# Recognition of a bacterial Roadblock/LAMTOR2 domain by an antibody Fv

The target, from a bacterial Roadblock/LAMTOR2 domain-containing protein: MAETVGPARAGTEEAMDAAIIEEYAQKLRSAGAGASLVLLTRGGHELPARDVRTARDLVHLTHDGSETVVLQSEIVGIRLQGAGGVASKMGF

The starting Fv: VH: EVQLVQSGAEVKKPGESLKISCKGSGYSVTNSLIGWVRQMPGKGLEWMGIIVLYNSIIRYSPSFQGQVTISADKSITTAYLQWSSLKASDTAMYYCARENLIIGFQYHHWGQGTLVTVSS VL: DIVMTQTPLSSPVTLGQPASISCRSSQSVVNFAGDIHLYWLQQRPGQPPRLLIYEGSNRYSGVPDRFSGSGAGTDFTLKISRVEAEDVGVYYCMQVKRAPLTFGGGTKVEIK

Predicted structure:
Amino acid sequence: MAETVGPARAGTEEAMDAAIIEEYAQKLRSAGAGASLVLLTRGGHELPARDVRTARDLVHLTHDGSETVVLQSEIVGIRLQGAGGVASKMGF
Amino acid sequence: EVQLVQSGAEVKKPGESLKISCKGSGYSVTNSLIGWVRQMPGKGLEWMGIIVLYNSIIRYSPSFQGQVTISADKSITTAYLQWSSLKASDTAMYYCARENLIIGFQYHHWGQGTLVTVSS
Amino acid sequence: DIVMTQTPLSSPVTLGQPASISCRSSQSVVNFAGDIHLYWLQQRPGQPPRLLIYEGSNRYSGVPDRFSGSGAGTDFTLKISRVEAEDVGVYYCMQVKRAPLTFGGGTKVEIK
Repeated sequence: MAETVGPARAGTEEAMDAAIIEEYAQKLRSAGAGASLVLLTRGGHELPARDVRTARDLVHLTHDGSETVVLQSEIVGIRLQGAGGVASKMGF
Repeated sequence: EVQLVQSGAEVKKPGESLKISCKGSGYSVTNSLIGWVRQMPGKGLEWMGIIVLYNSIIRYSPSFQGQVTISADKSITTAYLQWSSLKASDTAMYYCARENLIIGFQYHHWGQGTLVTVSS
Repeated sequence: DIVMTQTPLSSPVTLGQPASISCRSSQSVVNFAGDIHLYWLQQRPGQPPRLLIYEGSNRYSGVPDRFSGSGAGTDFTLKISRVEAEDVGVYYCMQVKRAPLTFGGGTKVEIK
């Protein structure tokens, strides 16, 4: 099941709320082994993650041995994939 | 074994520039954050900022934004803290500390400190 | 900013007796994902700080089991079950949930 949260506002004024990112990290930890998150950056890059942590306004992502750290302010969307269930959503 | 070795003590005058270093060994740049912490004489600890070594993302404490420059040369696993114009109030011990990204957000390796004395 | 308040400021203890250090934060240091962003550091006289307890309650490698951390939300405690001479120093709590990272004011543990 994929869930998408809408884009954050431009610049440093408003980003996706850290609480929303953390909520999805919790959903990922509760989901089955095939689940992952995809985070959308302000530049349109999609960042896959099997684990997401936030601290000190940074977002740390790990996926298949890869590690990525981005500013929280660069995250404008998030979706959960592969969580099982009847339906999935795609989008920003 | 992980080690952070900081540059030696400095005695400076107000208005002079300074760049101090924190050279690491025993770890990979791809999984490290280096933070800088100030301890004024007889006082507690103050976070100054961090740098993510592999991609050079920098976060400053608001109290230090514009007052110092944090940088790194990842080819030699070294982080830097720099002032363009020192003040007497910059007299302090400066520590660097490393966090391993893979095992979480924690400072578990600390440099020995660099004492900076700024006086007329 | 998350303000970290430590008590007591000074804890003189008799050798072999317990010490207890409180750290309270102005807002929760536990995020929605359940990550506990609370750490304890020890700074012995003339030395850099070192990590004692990470994520609220986990002892770092090489830290004796007489040190224990506990707490939830905004209220955390570091306990030393039997203070030894080598435990003299200043202890700090630290939060890493939100920038700027902030420390408690420190608690000096000393033998009386």

The site spans a helix bearing Glu22 and Arg29, strands that include Arg53, Leu58, His60 and Glu67 through Leu71, and a loop formed by Arg56 and Asp57. Binder residues are marked HC (heavy chain) or LC (light chain), and unmarked residues are the target's. Numbering is sequential along each chain.

All structures and binding outcomes here come from computation, not from experiment. Each variant is made from, and compared with, the best design so far, called the parent.

## The Arg56 loop, the strand edge and the helix

LC Ala99 to His is, in a word, worse for predicted binding. The alanine, in CDR-L3, rests against target Arg56. With histidine the complex cannot be modelled reliably, so the cause is uncertain, but a ring may not fit where a methyl group sits.

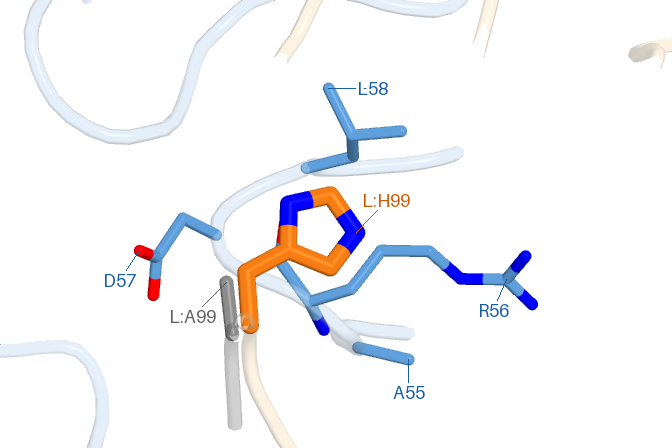
LC Ala99 to His, laid onto the parent's pose, with the old side chain gray, the new one orange, and target Ala55, Arg56, Asp57 and Leu58 blue. The close-ups each come from a single predicted structure, whose polar contacts are dashed; the text goes by what most predictions agree on, which may be fewer bonds.

For the variant combining HC Tyr54 to Gln with HC Ile102 to Ser, the computed result is a gain over the parent. In CDR-H2, the tyrosine only grazes target Glu67, whereas glutamine hydrogen-bonds to the backbone of Glu67 and Val69. In CDR-H3, serine replaces the isoleucine's nonpolar contact with Glu67 by a hydrogen bond. Polar groups plausibly suit this exposed backbone and carboxylate, though neither change can be credited alone. HC Arg59 loses its packing against Asp57. Both changes are carried forward.

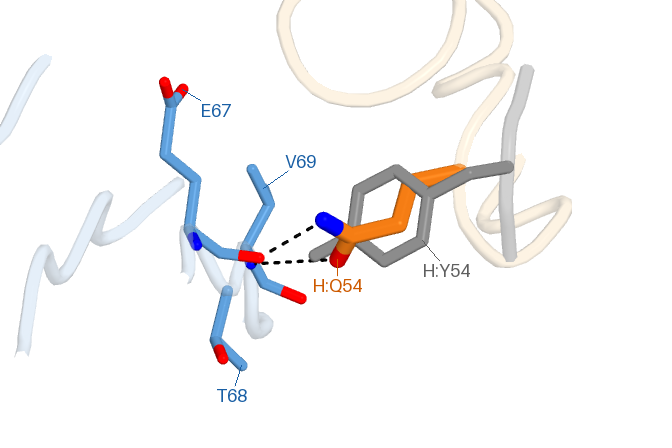
HC Tyr54 to Gln, with target Glu67, Thr68 and Val69.

LC Asp35 to Tyr leaves the predicted hold on the target far looser. The aspartate, in CDR-L1, forms a salt bridge with Arg29 of the target helix. No dependable structure emerges for the variant, but a large neutral ring would remove that charge pairing and might crowd the helix.

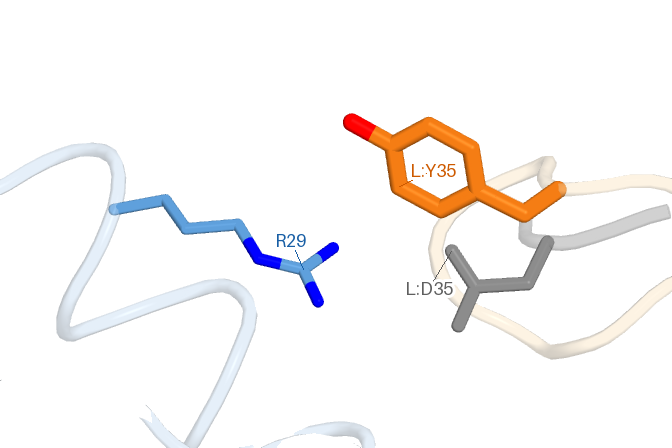
LC Asp35 to Tyr, laid onto the parent's pose, with target Arg29.

The HC Asn55 to Gly variant is expected to bind worse than the parent. The asparagine, in CDR-H2, hydrogen-bonds to the backbone of Val69, while glycine keeps no lasting contact. Neighboring HC Gln54 also loses its bond to Val69, and HC Phe105 loses contact with Arg53 and Thr54, although HC Ile57 now reaches Val69. The asparagine appears to help align its loop with the strand.

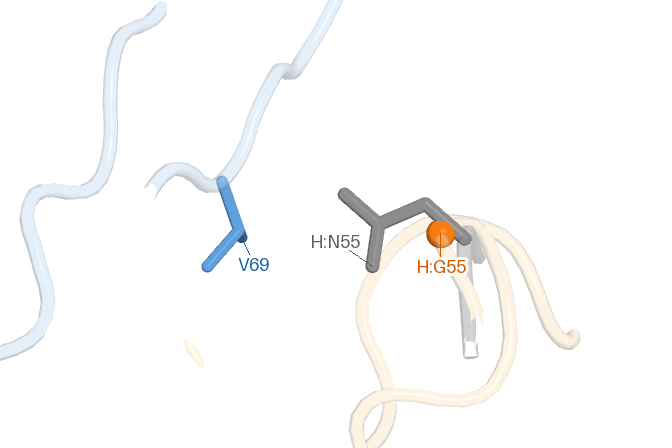
HC Asn55 to Gly, with target Val69.

## CDR-H3 and CDR-L3 at the center of the site

Once HC Glu99 is changed to Met, the binder is predicted to grip far more loosely. The glutamate forms a salt bridge with target Arg56, and the variant cannot be placed on the target with confidence. Methionine has similar reach but no charge, which suggests that the carboxylate is what matters.

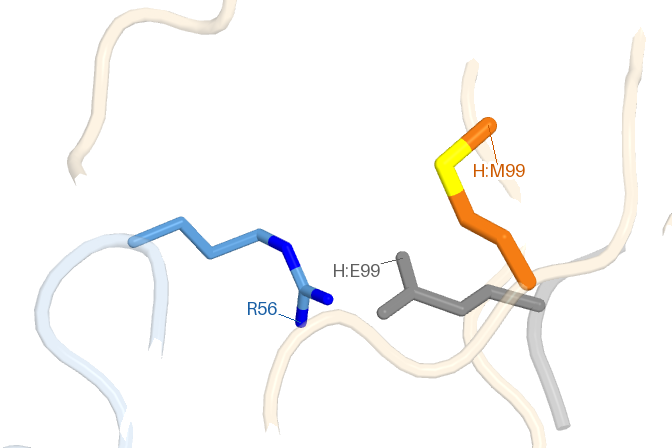
HC Glu99 to Met, laid onto the parent's pose, with target Arg56.

The computed outcome for HC Ser102 to Arg is a wash. The serine's hydrogen bond to Glu67 disappears, and arginine merely brushes His60 and Glu67 without forming a salt bridge. HC Leu101 gains a backbone hydrogen bond to His60, while HC Phe105 loses contact with Arg53, Thr54 and Ala55. Either the serine's bond matters little or these shifts offset one another. The parent keeps serine.

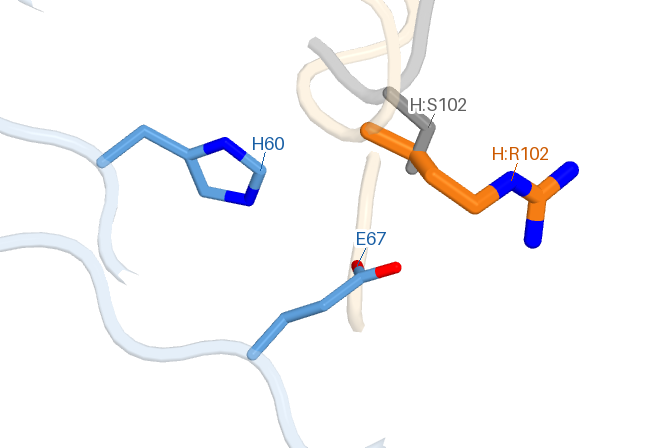
HC Ser102 to Arg, with target His60 and Glu67.

Summed up in a word, the prediction for LC Val96 to Asn is better. Both residues make the same main-chain hydrogen bond to the backbone of Arg56, so the direct contact does not explain the gain. The effect may be indirect, since HC Phe105 now meets Leu58 and LC His37 meets Ala55. This variant becomes the parent.

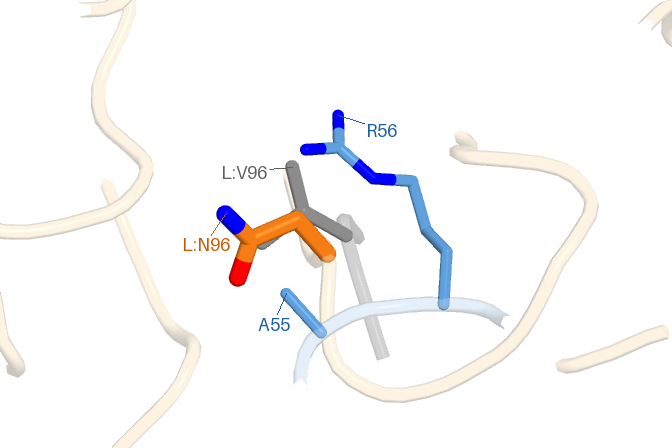
LC Val96 to Asn, with target Ala55 and Arg56.

## The strand surface around Val69 and Leu58

When binding is modelled for HC Val52 to Phe, the result is a loss relative to the parent. The valine, in CDR-H2, lies against target Val69. Phenylalanine keeps that contact and extends to Thr68, but HC Gln54 loses its hydrogen bonds to the backbone of Glu67 and Val69. The larger ring seems to hold the loop away from the strand.

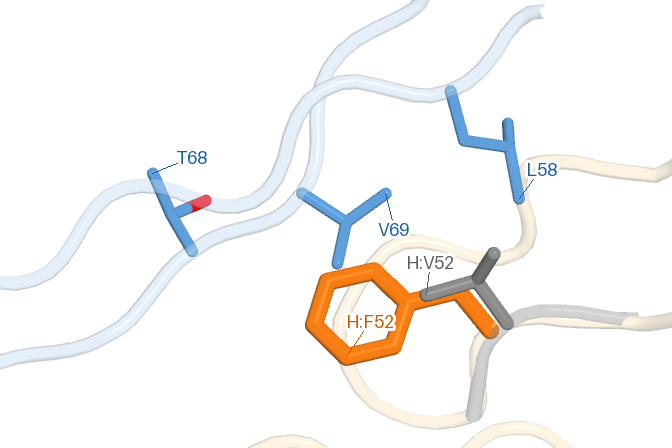
HC Val52 to Phe, with target Leu58, Thr68 and Val69.

HC Val52 to Glu leaves the modelled hold far looser than the parent's. Glutamate still touches Val69, but both HC Gln54 and HC Asn55 lose their bonds to the strand backbone. Burying a charge against a nonpolar side chain is generally costly. Together with the phenylalanine result, this suggests a position suited to a compact hydrophobic residue.

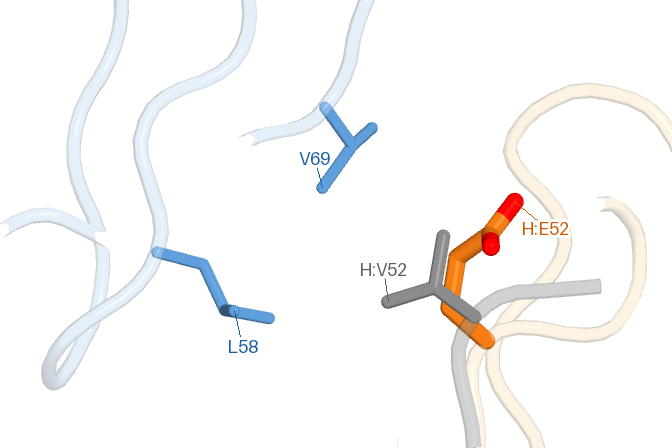
HC Val52 to Glu, with target Leu58 and Val69.

The variant pairing HC Phe105 to Val with LC Glu55 to Lys is predicted to bind worse. In CDR-H3, the phenylalanine spreads over Arg53, Thr54, Ala55, Leu58 and His60, whereas valine makes no sustained contact. In CDR-L2, a glutamate at the fringe of Arg53 gives way to a positive charge near that arginine. LC Asn96 also loses its backbone bond to Arg56. Lost packing and charge repulsion are both plausible causes, and this variant cannot separate them.

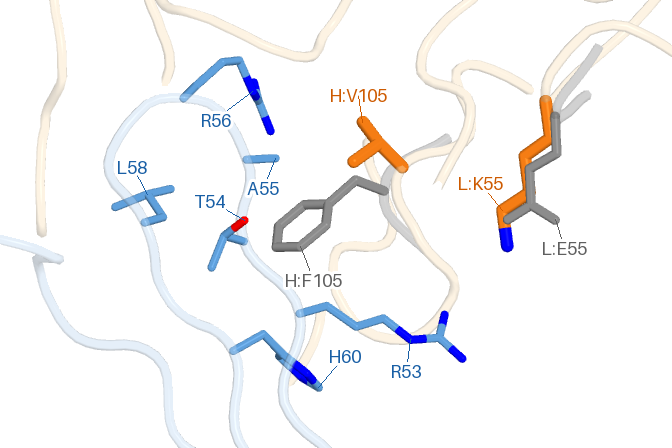
HC Phe105 to Val and LC Glu55 to Lys, with target Arg53, Thr54, Ala55, Arg56, Leu58 and His60.

## The surroundings of Arg56

Once LC Arg98 is changed to Lys, the binder is expected to grip about as tightly as the parent. Either side chain at this CDR-L3 position only skims Arg56. The contacts of HC Phe105 with Leu58 and LC His37 with Ala55 drop out, as does the backbone bond of LC Asn96 to Arg56, so none of these seems decisive alone. The change is not kept.

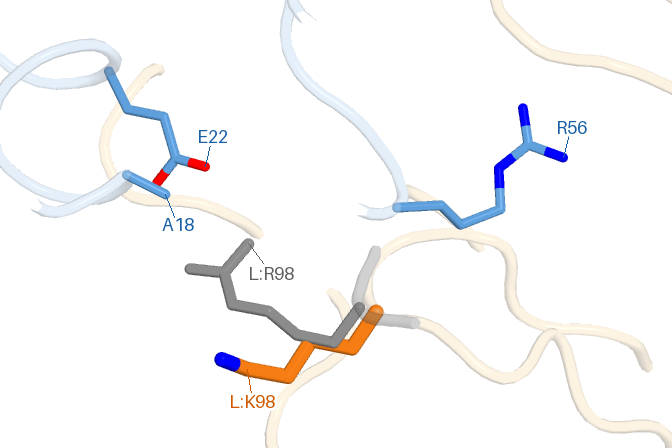
LC Arg98 to Lys, with target Ala18, Glu22 and Arg56.

The predicted outcome for LC Arg98 to Asp is a wash against the parent. Aspartate, like arginine, makes only glancing contact with Arg56, and nothing else shifts. Tolerance of a charge reversal suggests that this side chain lies outside the working interface. Arginine stays.

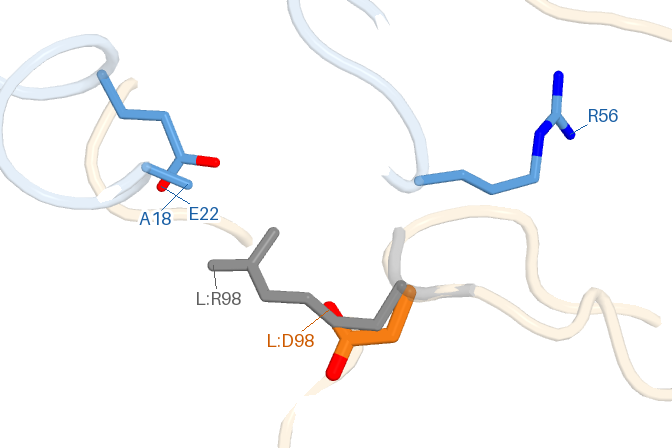
LC Arg98 to Asp, with target Ala18, Glu22 and Arg56.

HC Ile50 to Leu is, in a word, neutral for computed binding. Both isomers sit against Leu58 from the start of CDR-H2. HC Val52 gains contact with Leu58, and LC Asn96 loses its backbone bond to Arg56. Either aliphatic shape appears adequate, and the parent is unchanged.

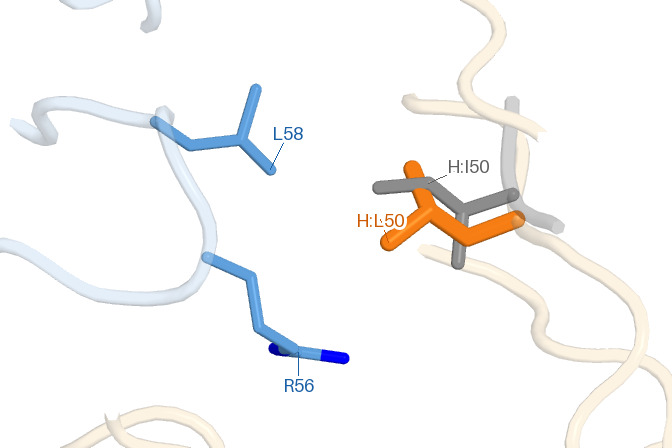
HC Ile50 to Leu, with target Arg56 and Leu58.

For LC Leu101 to Asp, the modelled result is a gain in binding over the parent. The leucine, in CDR-L3, lies alongside Arg56, and aspartate preserves that contact while adding a salt bridge. HC Ile50 also comes against Arg56, and HC Arg59 against Leu58. A guanidinium group can engage several acceptors, so the aspartate probably complements HC Glu99 in holding it. The change is carried forward.

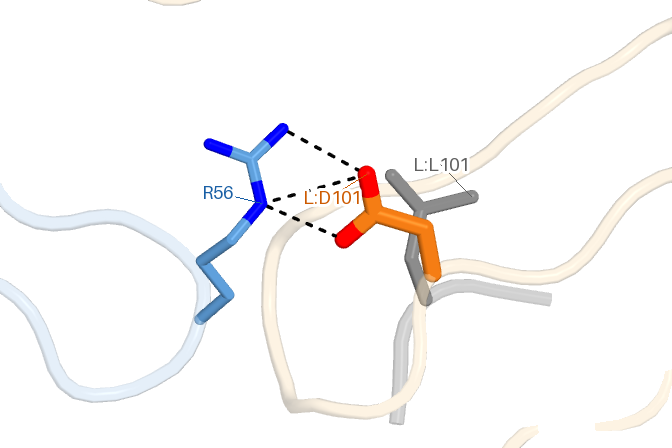
LC Leu101 to Asp, with target Arg56.

## CDR-L1 and the helix

LC Asp35 to Gln leaves the predicted hold looser. In the present parent, the aspartate forms salt bridges with both Arg29 and Arg53. Glutamine only grazes Arg53 and Thr54, and HC Arg59 loses contact with Leu58. Since neither tyrosine nor a polar amide substitutes well, the negative charge is likely what this position supplies.

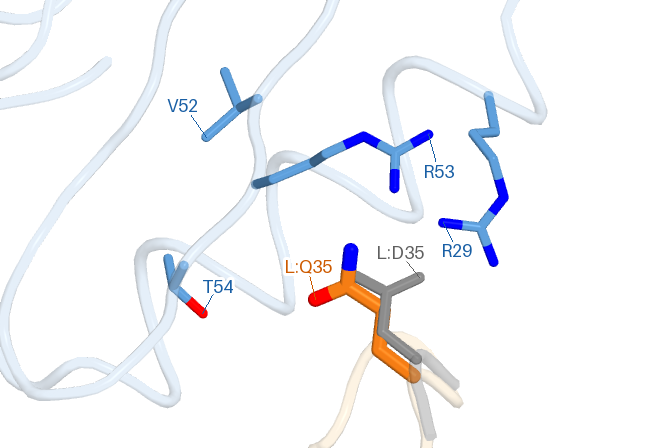
LC Asp35 to Gln, with target Arg29, Val52, Arg53 and Thr54.

The variant combining HC Tyr107 to Trp with LC Asn31 to His is expected to bind worse. In CDR-H3, either aromatic residue scarcely reaches Arg56. In CDR-L1, histidine lies against Glu22 as asparagine does, but its neighbors rearrange. LC Phe32 trades contact with Ala19 for Glu23 and loses its backbone hydrogen bond to Glu22. LC Ala33 gains contact with Gln26 but loses its backbone bond to Arg29, and LC Asp35 comes near the like charge of Glu22. This pattern hints at a displaced CDR-L1, although neither change is tested alone. Neither is kept.

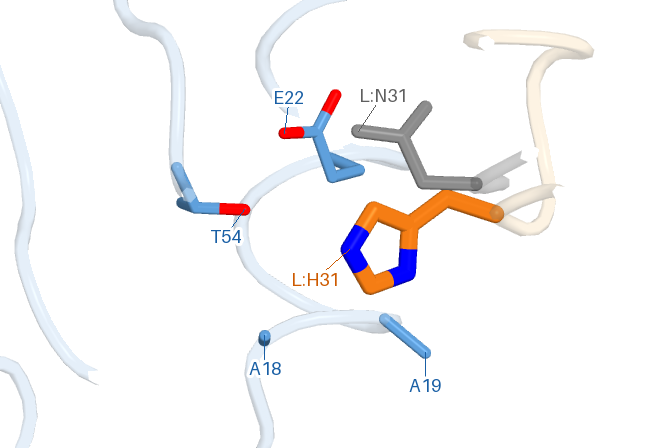
LC Asn31 to His, with target Ala18, Ala19, Glu22 and Thr54.

## The interface as a whole

The best design carries HC Tyr54 to Gln, HC Ile102 to Ser, LC Val96 to Asn and LC Leu101 to Asp. It is predicted to bind far better than the starting Fv, and its interface is modelled with confidence.

Its sequence: VH: EVQLVQSGAEVKKPGESLKISCKGSGYSVTNSLIGWVRQMPGKGLEWMGIIVLQNSIIRYSPSFQGQVTISADKSITTAYLQWSSLKASDTAMYYCARENLSIGFQYHHWGQGTLVTVSS VL: DIVMTQTPLSSPVTLGQPASISCRSSQSVVNFAGDIHLYWLQQRPGQPPRLLIYEGSNRYSGVPDRFSGSGAGTDFTLKISRVEAEDVGVYYCMQNKRAPDTFGGGTKVEIK

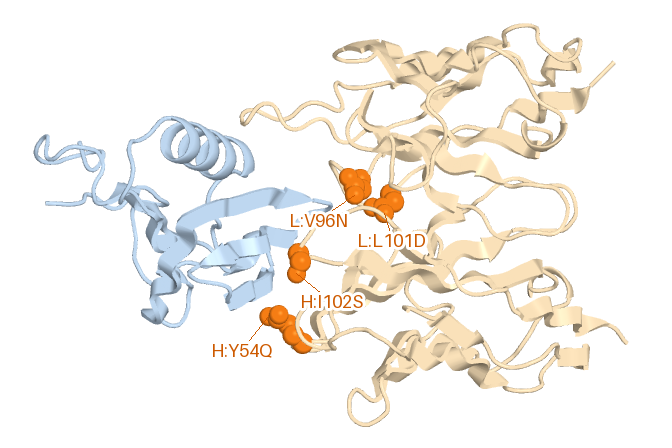
The whole final complex, with the target pale blue, the binder pale orange and the side chains that differ from the start as orange spheres.

The predictions favor carboxylates placed to pair directly with the target's arginines: HC Glu99 and LC Asp101 for Arg56, and LC Asp35 for Arg29 and Arg53. An acid that is merely nearby, as at LC position 98, adds nothing apparent. Beside Arg56, they also prefer a small alanine at LC position 99 and, for less clear reasons, asparagine at LC position 96.

Along the strand edge, they favor the amides of HC Gln54 and HC Asn55 bonding to the target backbone, with a compact nonpolar HC Val52 against Val69. The broad ring of HC Phe105 covers the neighboring strands, though the substitutions at HC positions 54 and 105 are seen only in paired changes. HC positions 50 and 102 allow some latitude.

The predictions argue against neutralizing the paired acids, adding bulk at LC position 99, placing a large ring or an acid at HC position 52, and disturbing the hydrogen bonds that seat CDR-H2 on the strand and CDR-L1 on the helix.